# Nanobody substitutions at a helix and loop on an HscB homolog

The target was a co-chaperone protein HscB homolog from Pseudomonadota, from a family involved in iron-sulfur cluster assembly. The site lay near its N terminus, spanning a short helix, a loop, and a longer helix bearing aliphatic and basic side chains.

Target sequence: MDHFARLGVPAALDLEPAVLDKAYFALQRRWHPDRFVGKPAEERARASTEAAALNDAYRTLKDPLARAVYLAGLKGVELPGDGKTIDDPELLMEAMESREALHDATTIEAIDSLADQARQQSQQALTALGSLFLRDDKPAIRKALLRLRYLDKFAEEAQGRRANLVKKVGIANG

Starting nanobody: EVQLVESGGGVVQPGGSLRLSCVASRILTDDDMMAWYRQTPGNQRDWLATISGPDETFYADSVKGRFTVSRDNAKNTVYLQMNSLRPEDTALYYCRDMLNNYWGQGTLVTVSS

Folding the sequences together gives this model.
Amino acid sequence: MDHFARLGVPAALDLEPAVLDKAYFALQRRWHPDRFVGKPAEERARASTEAAALNDAYRTLKDPLARAVYLAGLKGVELPGDGKTIDDPELLMEAMESREALHDATTIEAIDSLADQARQQSQQALTALGSLFLRDDKPAIRKALLRLRYLDKFAEEAQGRRANLVKKVGIANG
Amino acid sequence: EVQLVESGGGVVQPGGSLRLSCVASRILTDDDMMAWYRQTPGNQRDWLATISGPDETFYADSVKGRFTVSRDNAKNTVYLQMNSLRPEDTALYYCRDMLNNYWGQGTLVTVSS
């Protein structure tokens, strides 16, 4: 049973947070391990299993990118694992060029400009996903999701480099 | 322990209608979450509709506008009204008590010309 079916919510890219939250918290209250303290071991084990399955579903579906990757998987679109090399030559080149530009950035302003560009690209890819899912364009869905994944990683790296640069400027002035 | 008994399945032509019933062995209230699912051979159960309050209903895109879930707490019964049926709606239909995670035995719906 997939995550959407487990929570009894629509399998949709644009799943409303209020719908998801309401379903999850109602079910979680029923199965939360704290309600089973002092119960027989069999009941506690069942509660632990139900709670873990609910938490896994909620964790995946509450994040828009994770939800989109999961939904694509249900439609037969497979992505390589997070730690594996990008298997699309165009995207691999884009990712390598972006990382090189970030590595070469020496000012907070340069880093912020790169992060803004990545944010704009992410928004464009995310906006396009809806129509791609409607048309069931599996190759395009896969490419958009791979781009979103590397842009997320790029944003994390940019934030980390920005923080380090601010720290180094503070040390040099002190 | 909860028992759920689905009924109302049958053979219908495309464009036809059926009303499924799910009778619970316990008292249902507006605080209960009840849902309908269907399953075709070799596939997982697909969620169709949830009812979780006097007016809170949710539907899968594949059935929105054609199917309506409702509840009659006086009869401990949840309904699925299915209109404009299509051959791809052919499946075994299950009722689920979401809060207690109990399932019925299913009722078969066949849509064929």

Numbering is sequential along each chain and follows no antibody scheme. Every structure and binding outcome here came from computation, with nothing measured experimentally.

## CDR2 and CDR3 along the helices

The first mutant combined Phe58Asn and Met98Ile. Phe58 had rested on target Val19, and Met98 on target Leu7 and Leu27. On a quick pass, the pair was predicted to hurt binding. No reliable pose emerged, though a small polar Asn would plausibly cover valine less well than a ring.

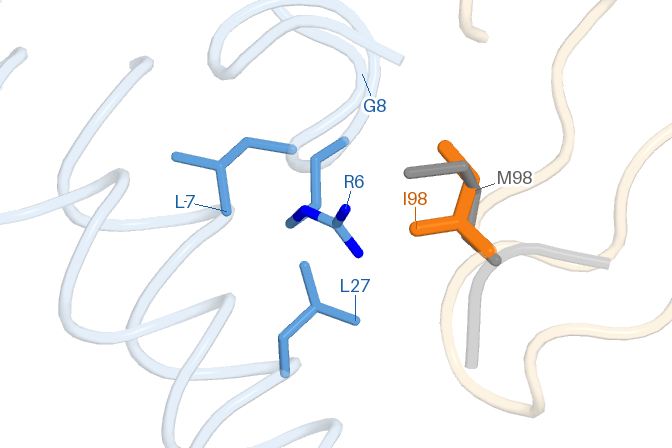
Met98Ile near target Leu7, Gly8 and Leu27, with the old side chain gray, the new one orange and target residues blue. These views use one predicted model apiece and draw its polar contacts as dashes; the text follows the consensus of the predictions, so the two can differ.

Arg96Glu and Leu99Thr came next. Arg96 had hydrogen-bonded to the backbone of target Ala5 and Arg6, and Leu99's backbone to target Trp31. The binder ended up binding far worse in the model, without a convincing pose. Glu cannot donate hydrogen bonds to backbone carbonyls as Arg can, which may have contributed.

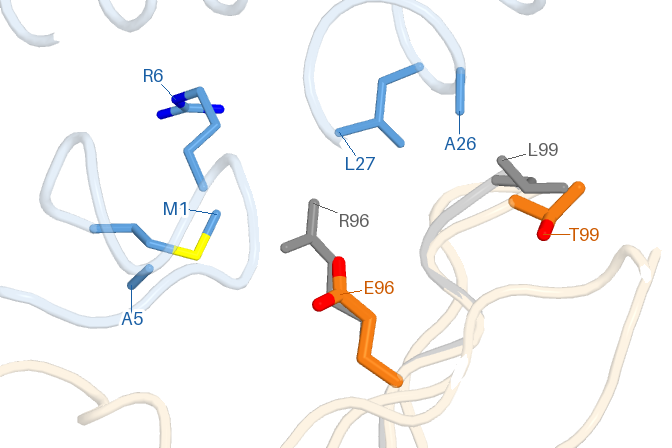
Arg96Glu and Leu99Thr laid onto the earlier pose, near target Ala5, Arg6 and Leu27.

Glu56Arg reversed a charge that had paired with target Lys22, while Tyr102Phe altered a residue grazing target Arg46. This variant was a far weaker predicted binder than the working design, still the starting sequence. Its placement was uncertain, but repulsion from the lysine was a reasonable suspect.

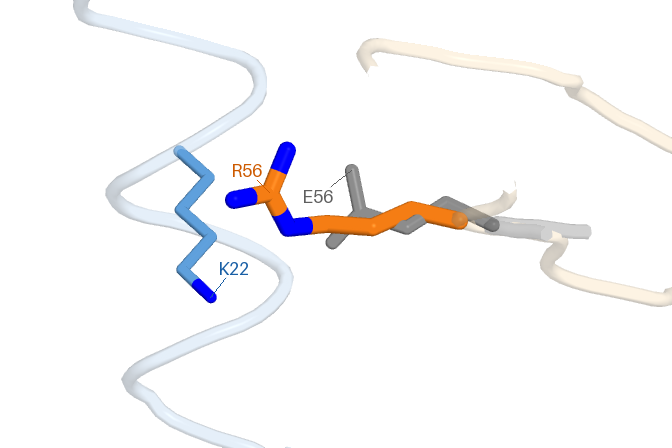
Glu56Arg beside target Lys22.

Ser52Phe was paired with Leu99Gln. Ser52 had made no steady contact, and Leu99 had its backbone bond to target Trp31. The model suggested tighter binding, and this became the working design. Phe52 lay against target Lys22 and Ala26, while Gln99 kept the backbone bond and leaned on target Arg30. Either substitution could have helped by covering more of the helix.

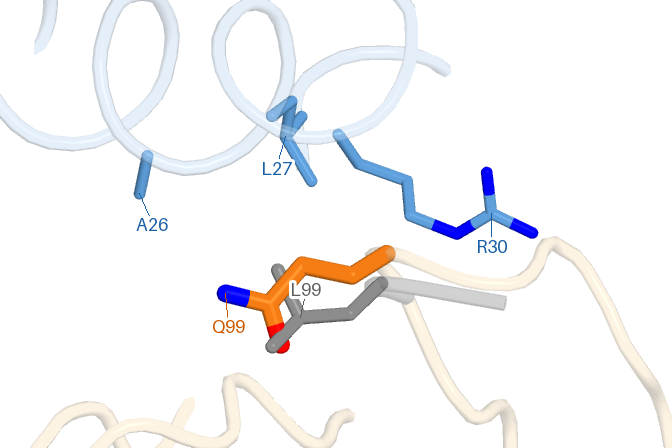
Leu99Gln near target Ala26, Leu27 and Arg30.

## The target's glycine loop and the polar side of CDR3

Thr50Ile and Glu56Asp changed the binder's hydrogen-bond partner for the target Gly8 backbone and its salt-bridge partner for target Lys22. Together they were predicted to weaken binding greatly. Ile50 packed against the glycine without bonding, and Asp56 kept the bridge but lost its packing. Framework Tyr37 and Trp47 let go of target Ala5, and binder Asp61 approached the like-charged target Asp14. The shorter Asp56 may have fitted poorly, but its effect was not isolated.

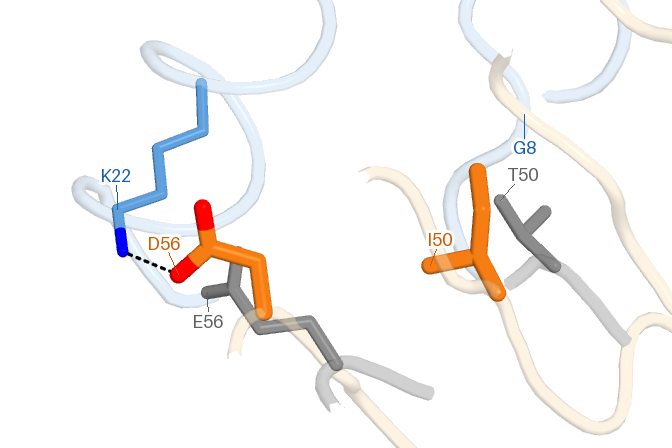
Thr50Ile and Glu56Asp with target Gly8 and Lys22.

Another mutant joined Thr50Ile to Asn101Asp, replacing the binder's hydrogen-bond partners for target Gly8 and target Glu50, respectively. In the calculation, this seemed to hurt binding badly. No dependable pose was found, though a carboxylate facing that glutamate would probably be repelled.

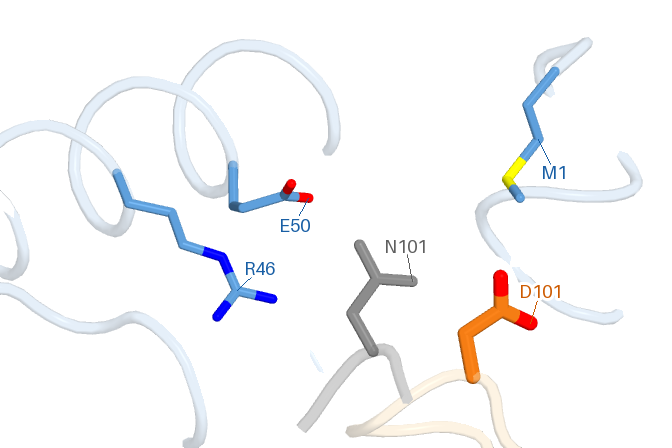
Asn101Asp near target Met1, Arg46 and Glu50.

Met98Val then accompanied Asn101Asp. Met98 had touched target Leu7 and Leu27, and Asn101 had bonded to target Glu50. Predicted binding ended up far worse, with the pose unresolved. Asp101 was common to both mutants, which made it a suspect without proving the case.

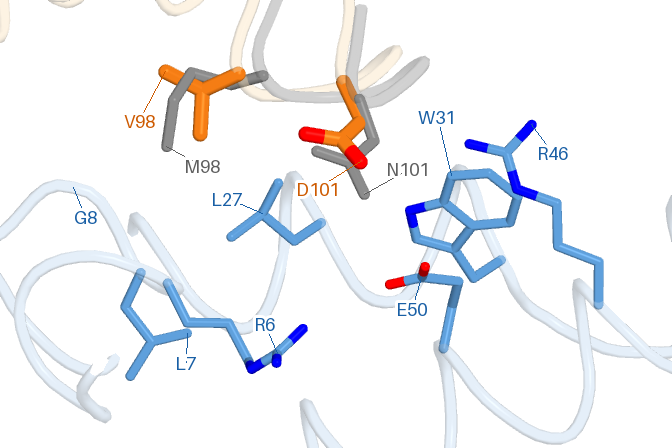
Met98Val and Asn101Asp with target Leu7, Leu27, Arg46 and Glu50.

Leu28Ile changed a CDR1 residue with no steady contact, alongside Asn100Asp. Asn100 had hydrogen-bonded to target Arg30 and, through its own backbone, to target Arg46. This variant was computed to be a weaker binder than the working design. Ile28 stayed uninvolved, while Asp100 kept the backbone bond and formed a salt bridge with target Arg30. These contacts did not explain the decline.

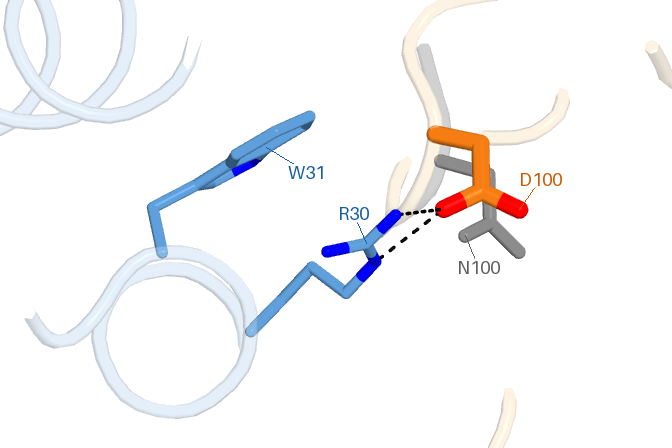
Asn100Asp beside target Arg30 and Trp31.

Phe52Thr with Asn100Asp replaced the ring on target Lys22 and Ala26 and the amide bonded to target Arg30. The pair rendered the binder less potent at binding in the model. Thr52 had no lasting contact, and Asp100 gained the salt bridge but lost its backbone bond to target Arg46. Lost packing and the cost of stripping water from a carboxylate may both have mattered.

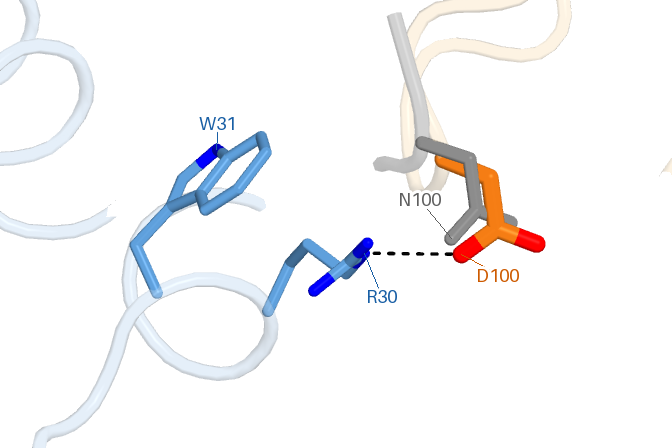
Asn100Asp with target Arg30 and Trp31.

Thr50Ile and Met98Val were then combined. Thr50 had bonded to the target Gly8 backbone, and Met98 had lain on target Leu7 and Leu27. The pair was predicted to strengthen binding and joined Phe52 and Gln99 in the working design.

Both new side chains only brushed the target. Elsewhere, Phe52 gained target Ala23 and Phe58 gained target Ala18, although Tyr37 and Trp47 lost target Ala5 and binder Asp61 neared target Asp14. The binder may have shifted to seat its rings better on the helix. Each substitution had earlier appeared in much poorer mutants, so those pairings had been a poor guide to this one.

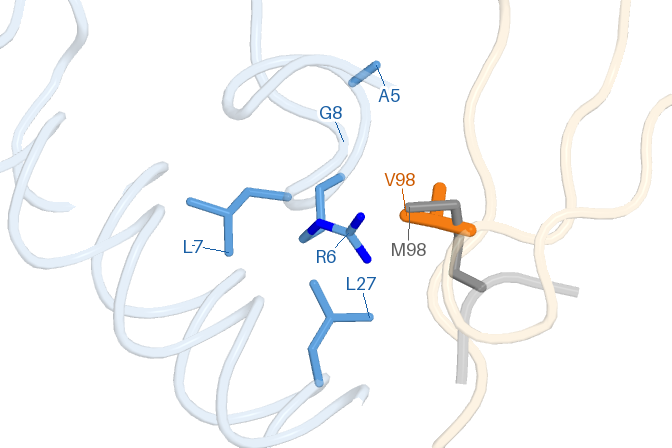
Met98Val near target Leu7, Gly8 and Leu27.

## The CDR2 rings and the CDR3 contacts

Phe52Ser and Phe58Gln removed two rings, the first from target Lys22, Ala23 and Ala26, the second from target Ala18, Val19 and Lys22. Modelled binding seemed to suffer severely, and no trustworthy pose remained. Polar side chains were probably a poor match for methyl groups and lysine's hydrocarbon stem.

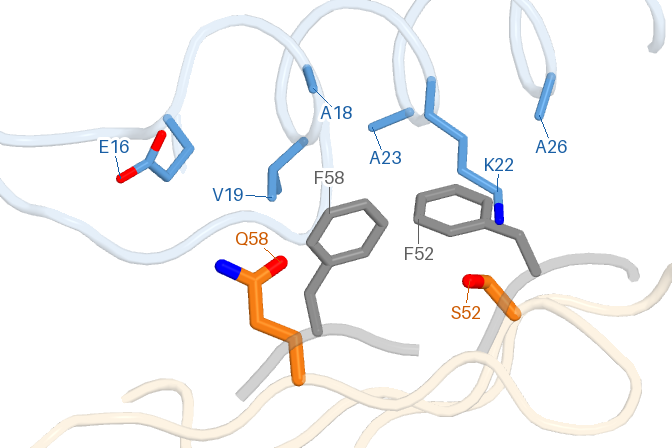
Phe52Ser and Phe58Gln along target Ala18, Val19, Lys22, Ala23 and Ala26.

Arg96Asn and Asn101Ala shortened residues that by then bonded to the target Ala5 backbone and touched target Met1, respectively. The binder ended up with far worse computed binding and no settled placement. Asn96 may have lacked arginine's reach, though Ala101 could also have cost packing.

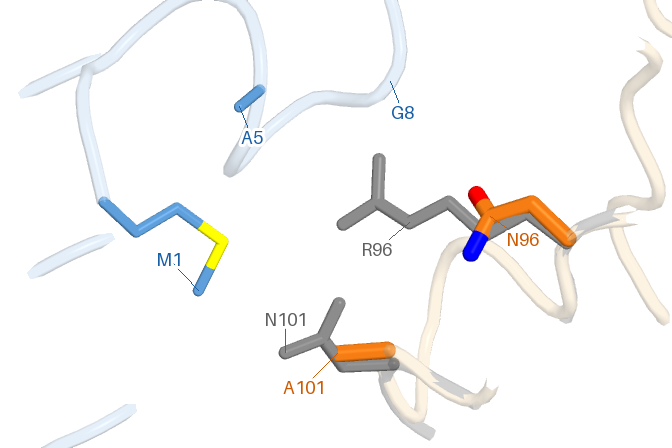
Arg96Asn and Asn101Ala laid onto the earlier pose, near target Met1, Ala5 and Gly8.

Phe58Leu came with Asn100Asp. Phe58 had covered target Ala18, Val19 and Lys22, and Asn100 had bonded to target Arg30. The variant was a weaker predicted binder than the working design. Leu58 retained only target Val19 and Phe52 lost target Ala23, while Val98 gained target Gly8. Asp100 again bridged to the arginine, apparently without making up for the reduced helix coverage.

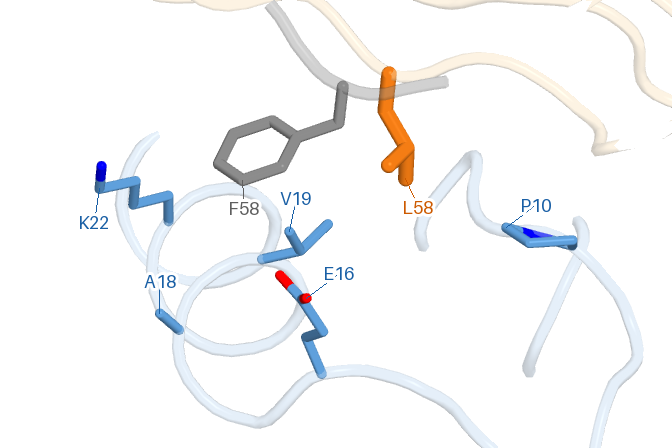
Phe58Leu near target Ala18, Val19 and Lys22.

Phe52Tyr and Phe58Leu altered both rings along the target stretch from Ala18 to Ala26. The calculation suggested a much less potent binder. Tyr52 held only target Lys22, and Leu58 sat on target Pro10 and Val19. Neither packed on the helix alanines, suggesting that even conservative substitutions could disturb this fit.

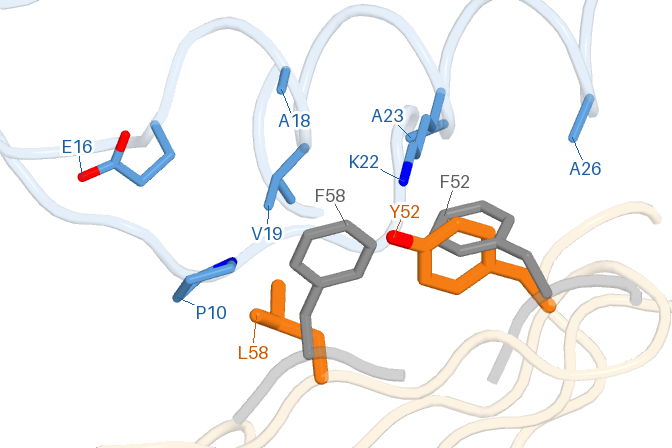
Phe52Tyr and Phe58Leu with target Pro10, Val19, Lys22 and the neighboring alanines.

Phe52Trp enlarged the ring on target Lys22, Ala23 and Ala26, while Asn101Lys added a charge where Asn had touched target Met1. This was predicted to weaken binding sharply. Without a credible pose, excess bulk and a misplaced lysine both remained possible causes.

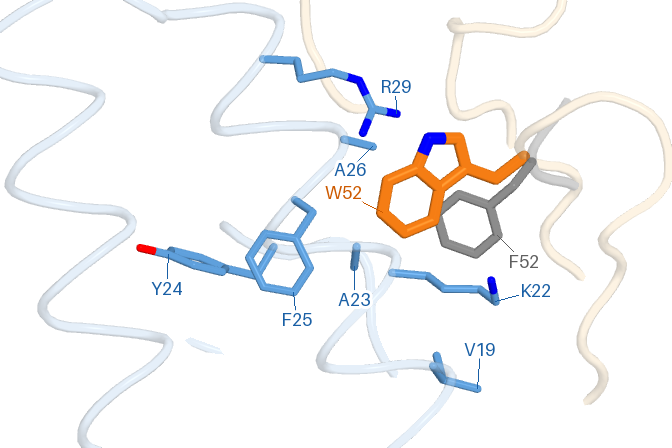
Phe52Trp laid onto the earlier pose, near target Lys22, Ala23, Phe25 and Ala26.

Phe52Asp and Asn100Gly replaced the same helix-facing ring and the amide bonded to target Arg30. In the model, they appeared to hurt binding greatly and left the placement uncertain. Asp probably suited the nonpolar patch poorly, and Gly offered no side chain to the arginine.

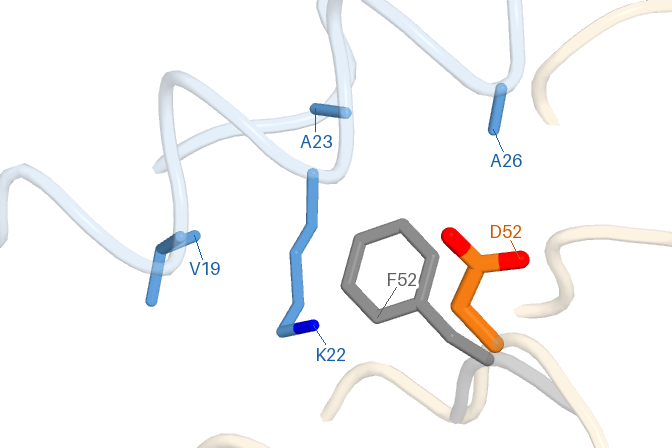
Phe52Asp laid onto the earlier pose, near target Lys22, Ala23 and Ala26.

## The whole interface

The best design carried Thr50Ile, Ser52Phe, Met98Val and Leu99Gln. It was predicted to bind far better than the start, with moderate confidence in its modelled interface.

Final sequence: EVQLVESGGGVVQPGGSLRLSCVASRILTDDDMMAWYRQTPGNQRDWLAIIFGPDETFYADSVKGRFTVSRDNAKNTVYLQMNSLRPEDTALYYCRDVQNNYWGQGTLVTVSS

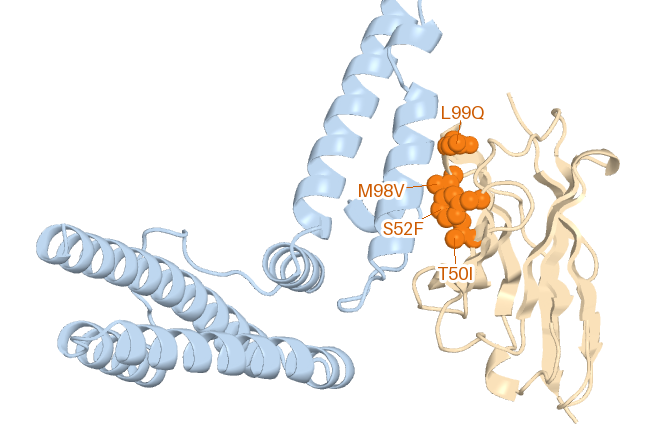
The final complex, with the target pale blue, the binder pale orange and side chains differing from the start as orange spheres.

The predictions favored Phe at binder positions 52 and 58, covering the target helix from Ala18 to Ala26, with Glu56 pairing with target Lys22. They also favored Arg96 reaching the target Ala5 backbone, and neutral amides at 99, 100 and 101, the first two meeting target Arg30 and the last target Met1. Compact, nonpolar Ile50 and Val98 were favored as a pair. Binder Met33 on the helix and Trp47 on the loop also formed part of the interface, but were never varied.

The predictions argued against shrinking, enlarging or adding polarity to the CDR2 rings where this was tried, shortening or reversing the charged residues at 56 and 96, and placing Asp at 100 or a charge at 101. Every mutant carried two substitutions, so these preferences were inferred from combinations. Overall, close nonpolar coverage of the helix tracked predicted binding better than an added salt bridge did.